# Designing a minibinder against a putative integron gene cassette protein

The target is a putative integron gene cassette protein from an uncultured bacterium.

Target sequence: MINTAMDLEALILQELRYFDSEDQRRAFLAARTSPAEVIQSCSWGAPDDRHACIVIARDARCQIVWCPTGFGPSFPWSVQEIGETDLGMDCDWDAYLYEAFVSSTLWSGGLPEGFIRMVRGERASGAV

Starting minibinder sequence: SNGPKLTIKEIVEKIVDLIEDQLENMDLPDDVADQLRDYKAEAEEALAEGSKDKLKKLIYKIGQNADPNSEAQAILAKQAHDWGRQLK

Backbone model:
């Protein structure tokens, strides 16, 4: 319904404002791919659960996906190994794209010291 | 993962402690409080059975049901997810 490719691109642009620097934003944008759907199962859910995950960035080892139905609407971002077919709790599910990005191999600068608290406060669990 | 692994007991204790803290210290709507009490009971059941599968399904349910605009639900979902990642 409202989850068109343009809606996701607008969400990504909004998410970029939580990045720490232009260097981070440039590295993320350089790793961007055209959105591509992959269907994944979830070993932590029912056996027939299927989730559409949208790959939005990748390098040789990992991909960043968006999936609002995976772990839940509060944590729709994840970093996964290329070729992953299961959501599982082996992958981090994050509230903000920034959290997935800085913890991925897409960013070589490492995890920032002491994550900046969220503007809204409720999403301060080790992120922005 | 480089962090220490957690047992079912340790994860359930952390989830229960967080729920109890939220019930005691936050002004929660009745339906949210009831939901948290149900989650506590489910966590205790998973521990009593030693069931990793029940614990994983509970953590998944907590995330699926969390209203992103509810502070209590969002915090619980994030913490339970983070602890669940460390399940051995």
């Amino acid at each position: 319904m409202i989850n068109t490719a343009m809606d996701l691109e607008a969400l990504i642009l909004q998410e970029l404002r939580y990045f720490d620097s232009e260097d981070q934003r440039r590295a993320f944008l350089a790793a961007r791919t055209s959105p591509a759907e992959v269907i994944q199962s979830c070993s932590w859910g029912a056996p027939d659960d299927r989730h559409a995950c949208i790959v939005i960035a990748r390098d040789a080892r990992c991909q960043i996906v968006w999936c609002p139905t995976g772990f839940g609407p509060s944590f729709p971002w994840s970093v996964q190994e290329i070729g992953e077919t299961d959501l599982g709790m082996d992958c981090d599910w994050d509230a903000y794209l920034y959290e997935a990005f800085v913890s991925s191999t897409l960013w070589s600068g490492g995890l920032p010291e002491g994550f900046i608290r969220m503007v809204r406060g409720e999403r301060a669990s080790g992120a922005v | 993962s480089n962090g220490p692994k957690l047992t079912i007991k340790e994860i359930v204790e952390k989830i229960v402690d967080l729920i109890e803290d939220q019930l005691e210290n936050m002004d929660l709507p009745d339906d949210v409080a009831d939901q948290l009490r149900d989650y506590k009971a489910e966590a205790e059941e998973a521990l009593a059975e030693g069931s990793k599968d029940k614990l994983k399904k509970l953590i998944y349910k907590i995330g699926q049901n969390a209203d992103p605009n509810s502070e209590a639900q969002a915090i619980l979902a994030k913490q339970a997810h983070d602890w669940g990642r460390q399940l051995k």

Every structure and outcome here is a computational prediction, not a laboratory measurement.

## Round 1

Do the binder mutations K56Y, Q64S and K78L raise binding?

Result: They don't; predicted binding falls sharply, and the starting design remains the template.

In the binder's helix 3, Lys56 rests against target Trp44, and Gln64 hydrogen-bonds to the backbone of target Thr69 and Gly70. In helix 4, Lys78 forms a salt bridge with target Asp94. Serine may be too short for those hydrogen bonds, and leucine has no charge. The variant cannot be placed reliably on the target, however, so the cause is uncertain.

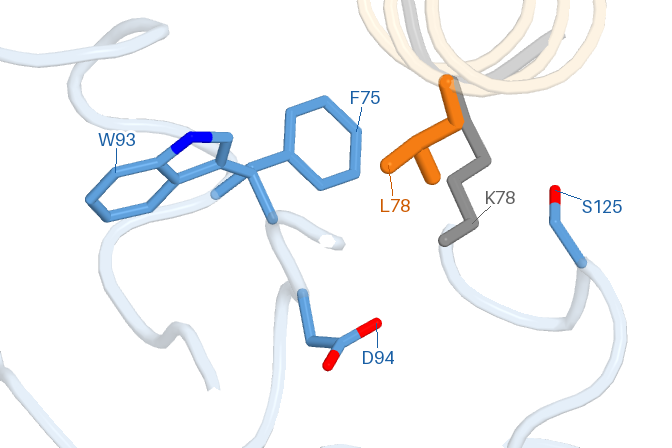
K78L overlaid on the template's pose, with the old side chain gray, the new one orange, and target Phe75, Trp93 and Asp94 blue. The close-ups each come from a single predicted structure, whose polar contacts are dashed; some don't hold up in repeat predictions, and the text doesn't count them.

## Round 2

Does binding go down after A74L?

Result: No, it is predicted to go up, and this variant becomes the template.

Ala74, in binder helix 4, has no lasting contact with the target. Leucine reaches target Phe75 and Val119, probably burying hydrophobic surface that alanine leaves open. Nearby, binder Gln64 and Ala77 gain contacts with target Phe71, while binder Tyr60 trades a hydrogen bond with target Asp49 for one with the Gly70 backbone.

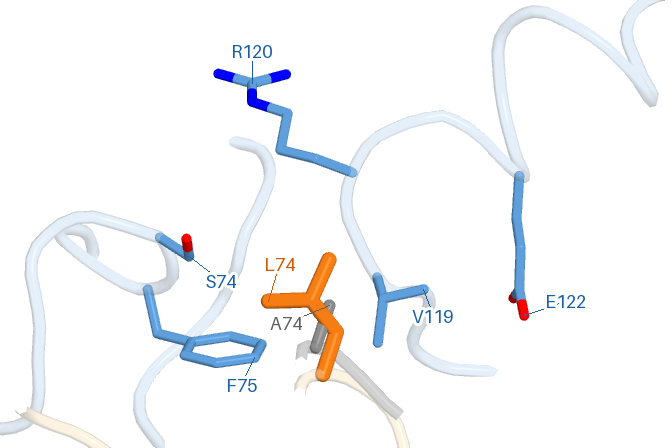
A74L beside target Ser74, Phe75 and Val119.

## Round 3

Does H81F help, hurt or make no difference?

Result: It is about neutral in the prediction, so the template keeps His81.

This helix 4 histidine lies against target Phe71, Asp92 and Trp93 and hydrogen-bonds to the Cys91 backbone. Phenylalanine keeps the packing but cannot make the bond. Elsewhere, binder Lys78 gains contact with target Val119, and binder Tyr60 loses its bond to target Gly70. Either the lost bonds matter little or the changes offset each other.

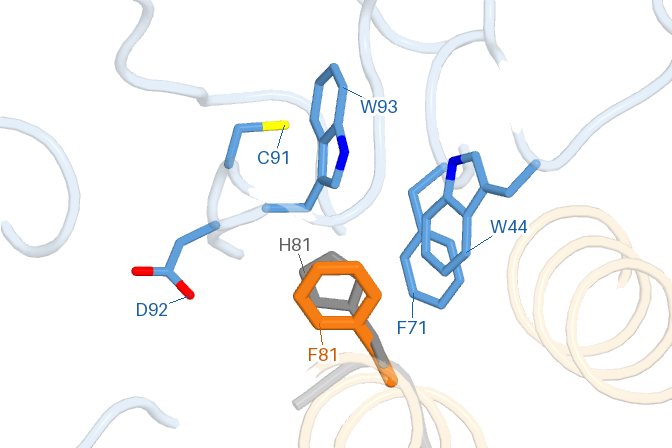
H81F among target Phe71, Cys91, Asp92 and Trp93.

## Round 4

With K56R, A66P and L87Q, would the design bind any differently from the template?

Result: Yes, far more weakly by prediction, and the mutations are dropped.

Binder Lys56 leans on target Trp44. In the binder's loops, Ala66 grazes target Ser74, and Leu87 has no stable target partner. Arginine preserves the charge, but proline restricts the backbone and glutamine removes a hydrophobic side chain, so the binder's own shape may suffer. No dependable pose emerges to check this.

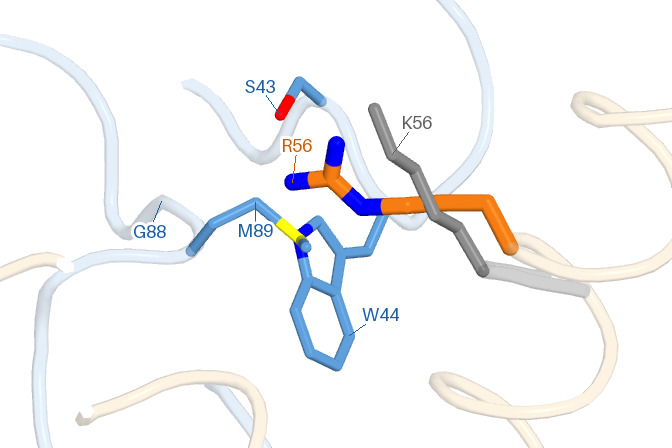
K56R overlaid on the template's pose, near target Trp44 and Met89.

## Round 5

How do G63E, I75V and R85M change affinity?

Result: They are predicted to lower it greatly. The template stands.

Binder Gly63, in helix 3, skims the target's Phe71–Pro73 loop, where glutamate may not fit. In helix 4, Ile75 only brushes target Val119, but Arg85 makes a salt bridge with target Asp92 that methionine cannot replace. Crowding and lost charge pairing are both plausible, though the variant has no trustworthy pose.

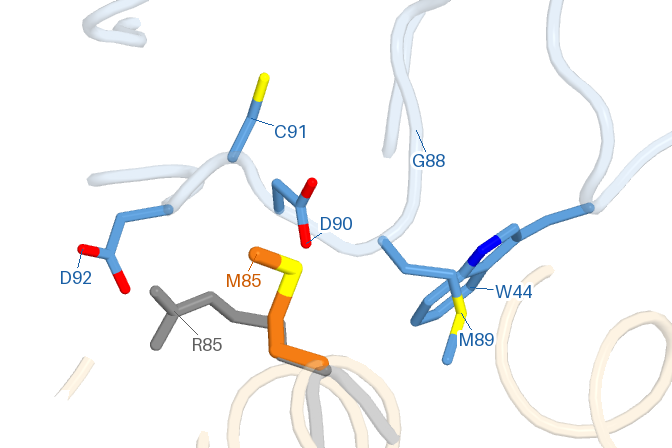
R85M overlaid on the template's pose, near target Asp90 and Asp92.

## Round 6

Are A66L, A77W and L87Y likely to hurt the interaction?

Result: Yes, the modelled interaction is far worse, and none is kept.

Binder Ala77, in helix 4, tucks against target Phe71 and Phe75, while binder loop positions 66 and 87 have little or no target contact. Tryptophan may be too large for a space that suits a methyl group. With three mutations and no convincing pose, that is only a suspicion.

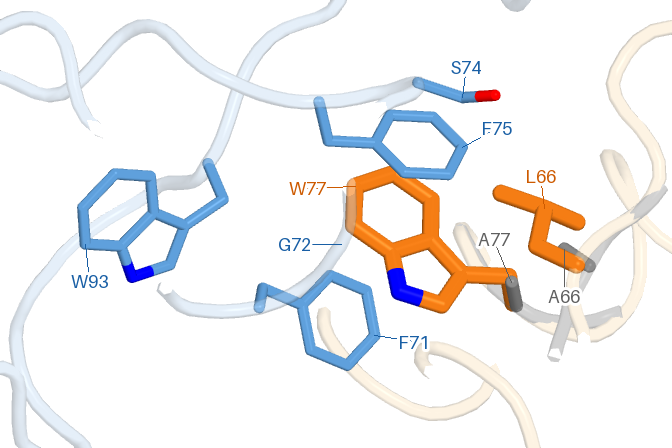
A77W and A66L overlaid on the template's pose, with target Phe71, Ser74 and Phe75.

## Round 7

Does A77Y alone raise binding?

Result: It doesn't; computed binding drops steeply, so Ala77 stays.

Replacing this one binder alanine is enough to lose a reliable pose. The likely reason is that target Phe71 and Phe75 sit too close to helix 4 to admit another ring, which would also fit the tryptophan result in round 6.

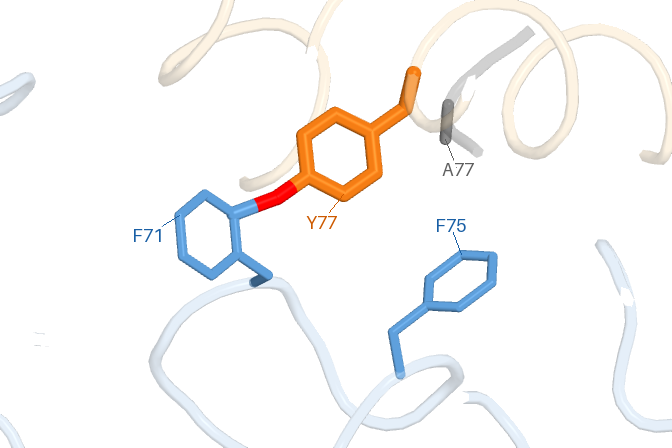
A77Y beside target Phe71 and Phe75.

## Round 8

After Y60E, A66P and R85E, does binding go down?

Result: Yes, it is predicted to go far down. The template is unchanged.

Binder Tyr60, in helix 3, lies across target Cys42, Trp44 and Gly45 and hydrogen-bonds to His51 and the Gly70 backbone. Glutamate removes that ring, while R85E puts a negative charge where arginine pairs with target Asp92. Repulsion could contribute, as could the loop proline, but the new contacts cannot be modelled with confidence.

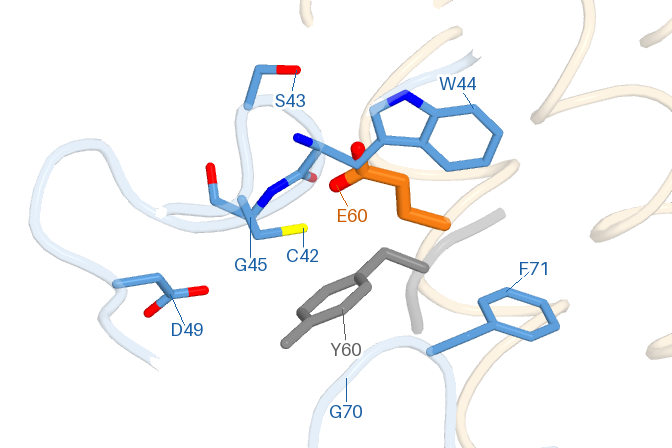
Y60E overlaid on the template's pose, near target Cys42, Trp44, Gly45 and Asp49.

## Round 9

Is K56E helpful, harmful or neutral?

Result: Roughly neutral for predicted binding, and the template retains Lys56.

The binder's lysine touches target Trp44, whereas glutamate touches target Met89 instead. Binder Tyr60 also loses its bond to target Gly70. Since a full reversal of charge changes so little, the positive charge at 56 seems dispensable.

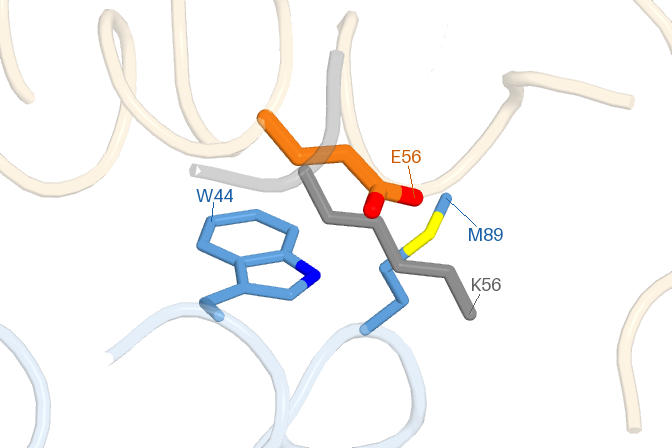
K56E with target Trp44 and Met89.

## Round 10

Would K57H, Q64Y and E71Q make the design bind any differently?

Result: No, expected binding is essentially the same, and they are not carried forward.

Binder position 57 stays at the fringe of target Trp44 and Gly45. Tyrosine at 64 exchanges glutamine's side-chain hydrogen bonds for packing against target Thr69, keeping the backbone-to-backbone bond with target Phe71. In helix 4, E71Q removes a like-charge pairing with target Glu122 and adds a bond to the target's Arg120 backbone. Losses elsewhere, including binder Lys78's salt bridge, may cancel any gain.

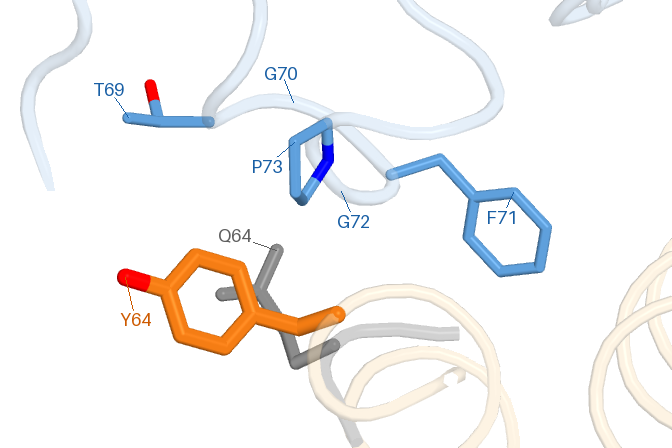
Q64Y along the target loop from Thr69 to Pro73.

## Round 11

What do A41E, Y60S and H81Q do to affinity?

Result: They raise predicted affinity, and all three enter the template.

Binder Gln81 sits against target Phe71 and Trp93 and hydrogen-bonds to the Trp93 backbone, where histidine bonded to Cys91. Its flexible amide may suit this stretch of loop better. Binder Ser60 gives up tyrosine's broad contacts and merely brushes target Trp44 and Phe71, while binder Lys78 gains contact with target Val119. Position 41, in helix 2, has no persistent target contact before or after. No single mutation can take the credit, but the tyrosine is evidently not essential here.

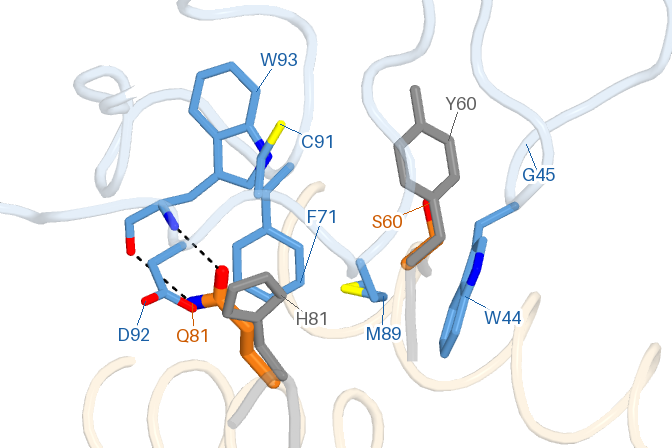
H81Q and Y60S with target Trp44, Phe71, Cys91 and Trp93.

## Round 12

Should we expect K40I, Q64M and K78L to hurt the interaction?

Result: Yes, the prediction is far worse, and the template holds.

Binder Gln64 hydrogen-bonds to the target backbone from Thr69 to Phe71, and binder Lys78 now lies along target Phe75, Arg117 and Val119. Lys40, in binder helix 2, has no regular target partner. All three mutations replace polar side chains with hydrophobic ones, but without a credible pose the contacts cannot explain the loss.

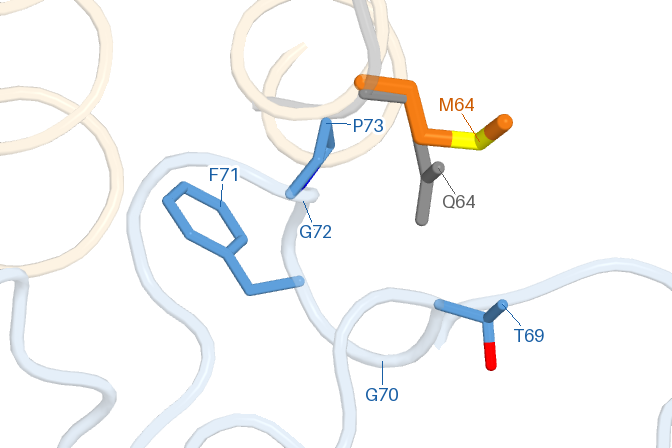
Q64M overlaid on the template's pose, beside target Thr69 to Pro73.

## Round 13

Do L28V, Q64M and K78L raise binding?

Result: They do, according to the prediction, and this becomes the template.

Binder Met64 loses glutamine's side-chain bonds but settles against target Thr69 and Gly72, preserving the backbone bond to Phe71. Binder Leu78 keeps lysine's partners and adds target Met118, plausibly a better match for this largely hydrophobic patch. Binder loop position 28 makes no sustained target contact either way.

Round 12 has the same two interface mutations, with K40I in place of L28V. The contrast suggests that K40I harms, L28V helps, or both, for reasons the interface contacts do not reveal.

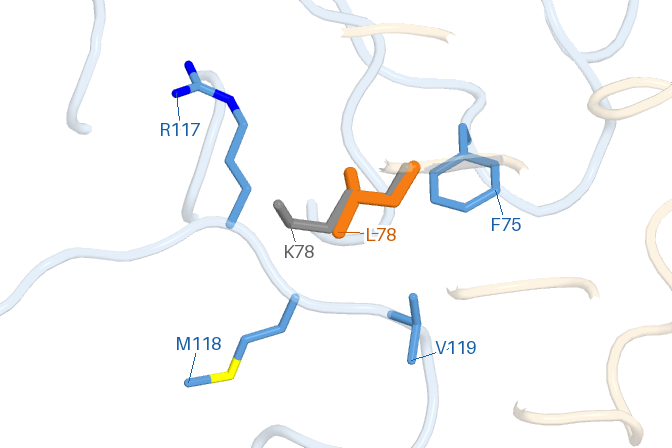
K78L with target Phe75, Arg117, Met118 and Val119.

## Round 14

Does binding fall with I59L, S60P and P68Y?

Result: Yes, modelled binding falls a long way, and the variant is set aside.

All three original binder residues touch the target only lightly. Leu59 and Pro60 now press against target Trp44, and Tyr68, in a binder loop, contacts target Gly121 and bonds to its backbone. But the pose moves, separating binder Leu78 from target Met118 and binder Arg85 from target Asp90. Proline may distort helix 3, or the larger tyrosine may displace the binder.

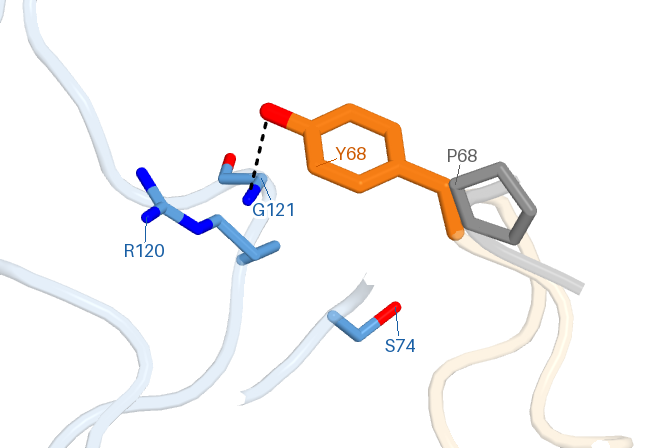
P68Y near target Ser74, Arg120 and Gly121.

## Round 15

Do S60A, L74Q and R85N help, hurt or change nothing?

Result: They hurt predicted binding badly, so none is adopted.

Binder Ala60 grazes target Phe71 just as serine does, and binder Asn85 keeps contact with target Asp90 while adding a hydrogen bond to Asp92. Binder Gln74 still reaches target Val119 but loses Phe75, and the binder changes position. Losing leucine's hydrophobic contact is a likely cause given round 2, although this round does not isolate it.

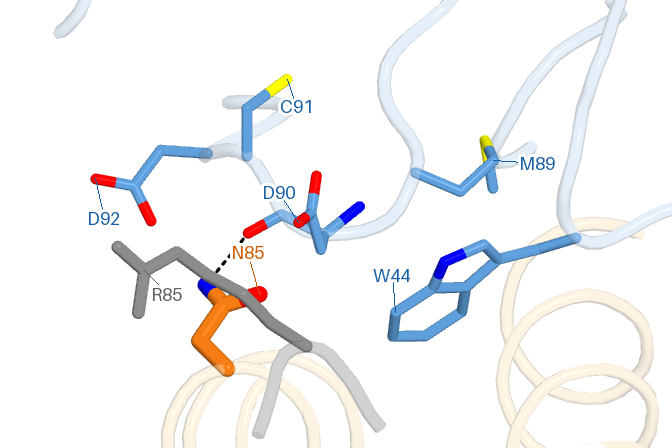
R85N beside target Asp90, Cys91 and Asp92.

## Round 16

Would S60D, G63N and A66V leave binding any different from the template's?

Result: Yes, it is predicted to be much weaker, and the template stays.

Binder Ser60, Gly63 and Ala66 all skim the target loop from Phe71 to Ser74. Each replacement is larger, and aspartate brings a charge near the target's Phe71 ring. Crowding is a reasonable guess, but there is no reliable pose to confirm it.

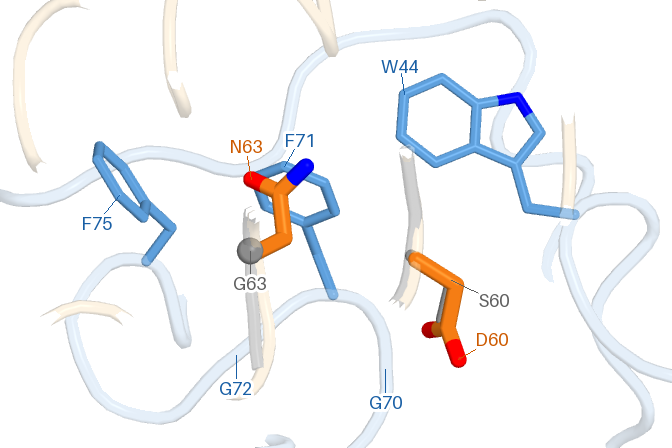
S60D and G63N overlaid on the template's pose, near target Trp44, Phe71 and Gly72.

## What this target wants from a binder

The best design comes from round 13 and is predicted to bind far better than the start. It carries L28V, A41E, Y60S, Q64M, A74L, K78L and H81Q.

Final sequence: SNGPKLTIKEIVEKIVDLIEDQLENMDVPDDVADQLRDYKEEAEEALAEGSKDKLKKLISKIGMNADPNSEAQLILALQAQDWGRQLK

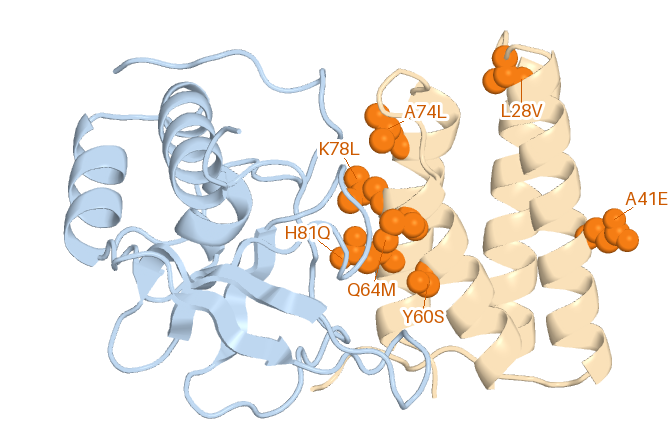
The final complex, with the target pale blue, the binder pale orange and side chains that differ from the start as orange spheres.

The predictions favor a binder that lays a largely hydrophobic face of helix 4 across the target's loops. Leucine at 74, against target Phe75 and Val119, is the only gain traced to a single mutation. Leucine at 78 extends that patch toward target Arg117 and Met118, although its outcome depends on the accompanying mutations. Position 77 favors a small alanine against target Phe71 and Phe75.

Around that core there is more freedom. Binder Gln81 combines packing with a bond to the target's Trp93 backbone, and histidine and phenylalanine perform alike there. Position 64 can hold glutamine, tyrosine or methionine while keeping its backbone bond to target Phe71. Arginine at 85 plausibly suits the acidic target residues Asp90 and Asp92. Binder Glu71 remains near the like charge of target Glu122, and the round that neutralizes it brings no net gain.

The clearest thing to avoid is a bulky ring at 77. On the weaker evidence of combined mutations, the predictions also disfavor a polar residue at 74, larger residues at 63 or 66, proline or an acidic residue at 60, and the loss of Arg85 or Lys40.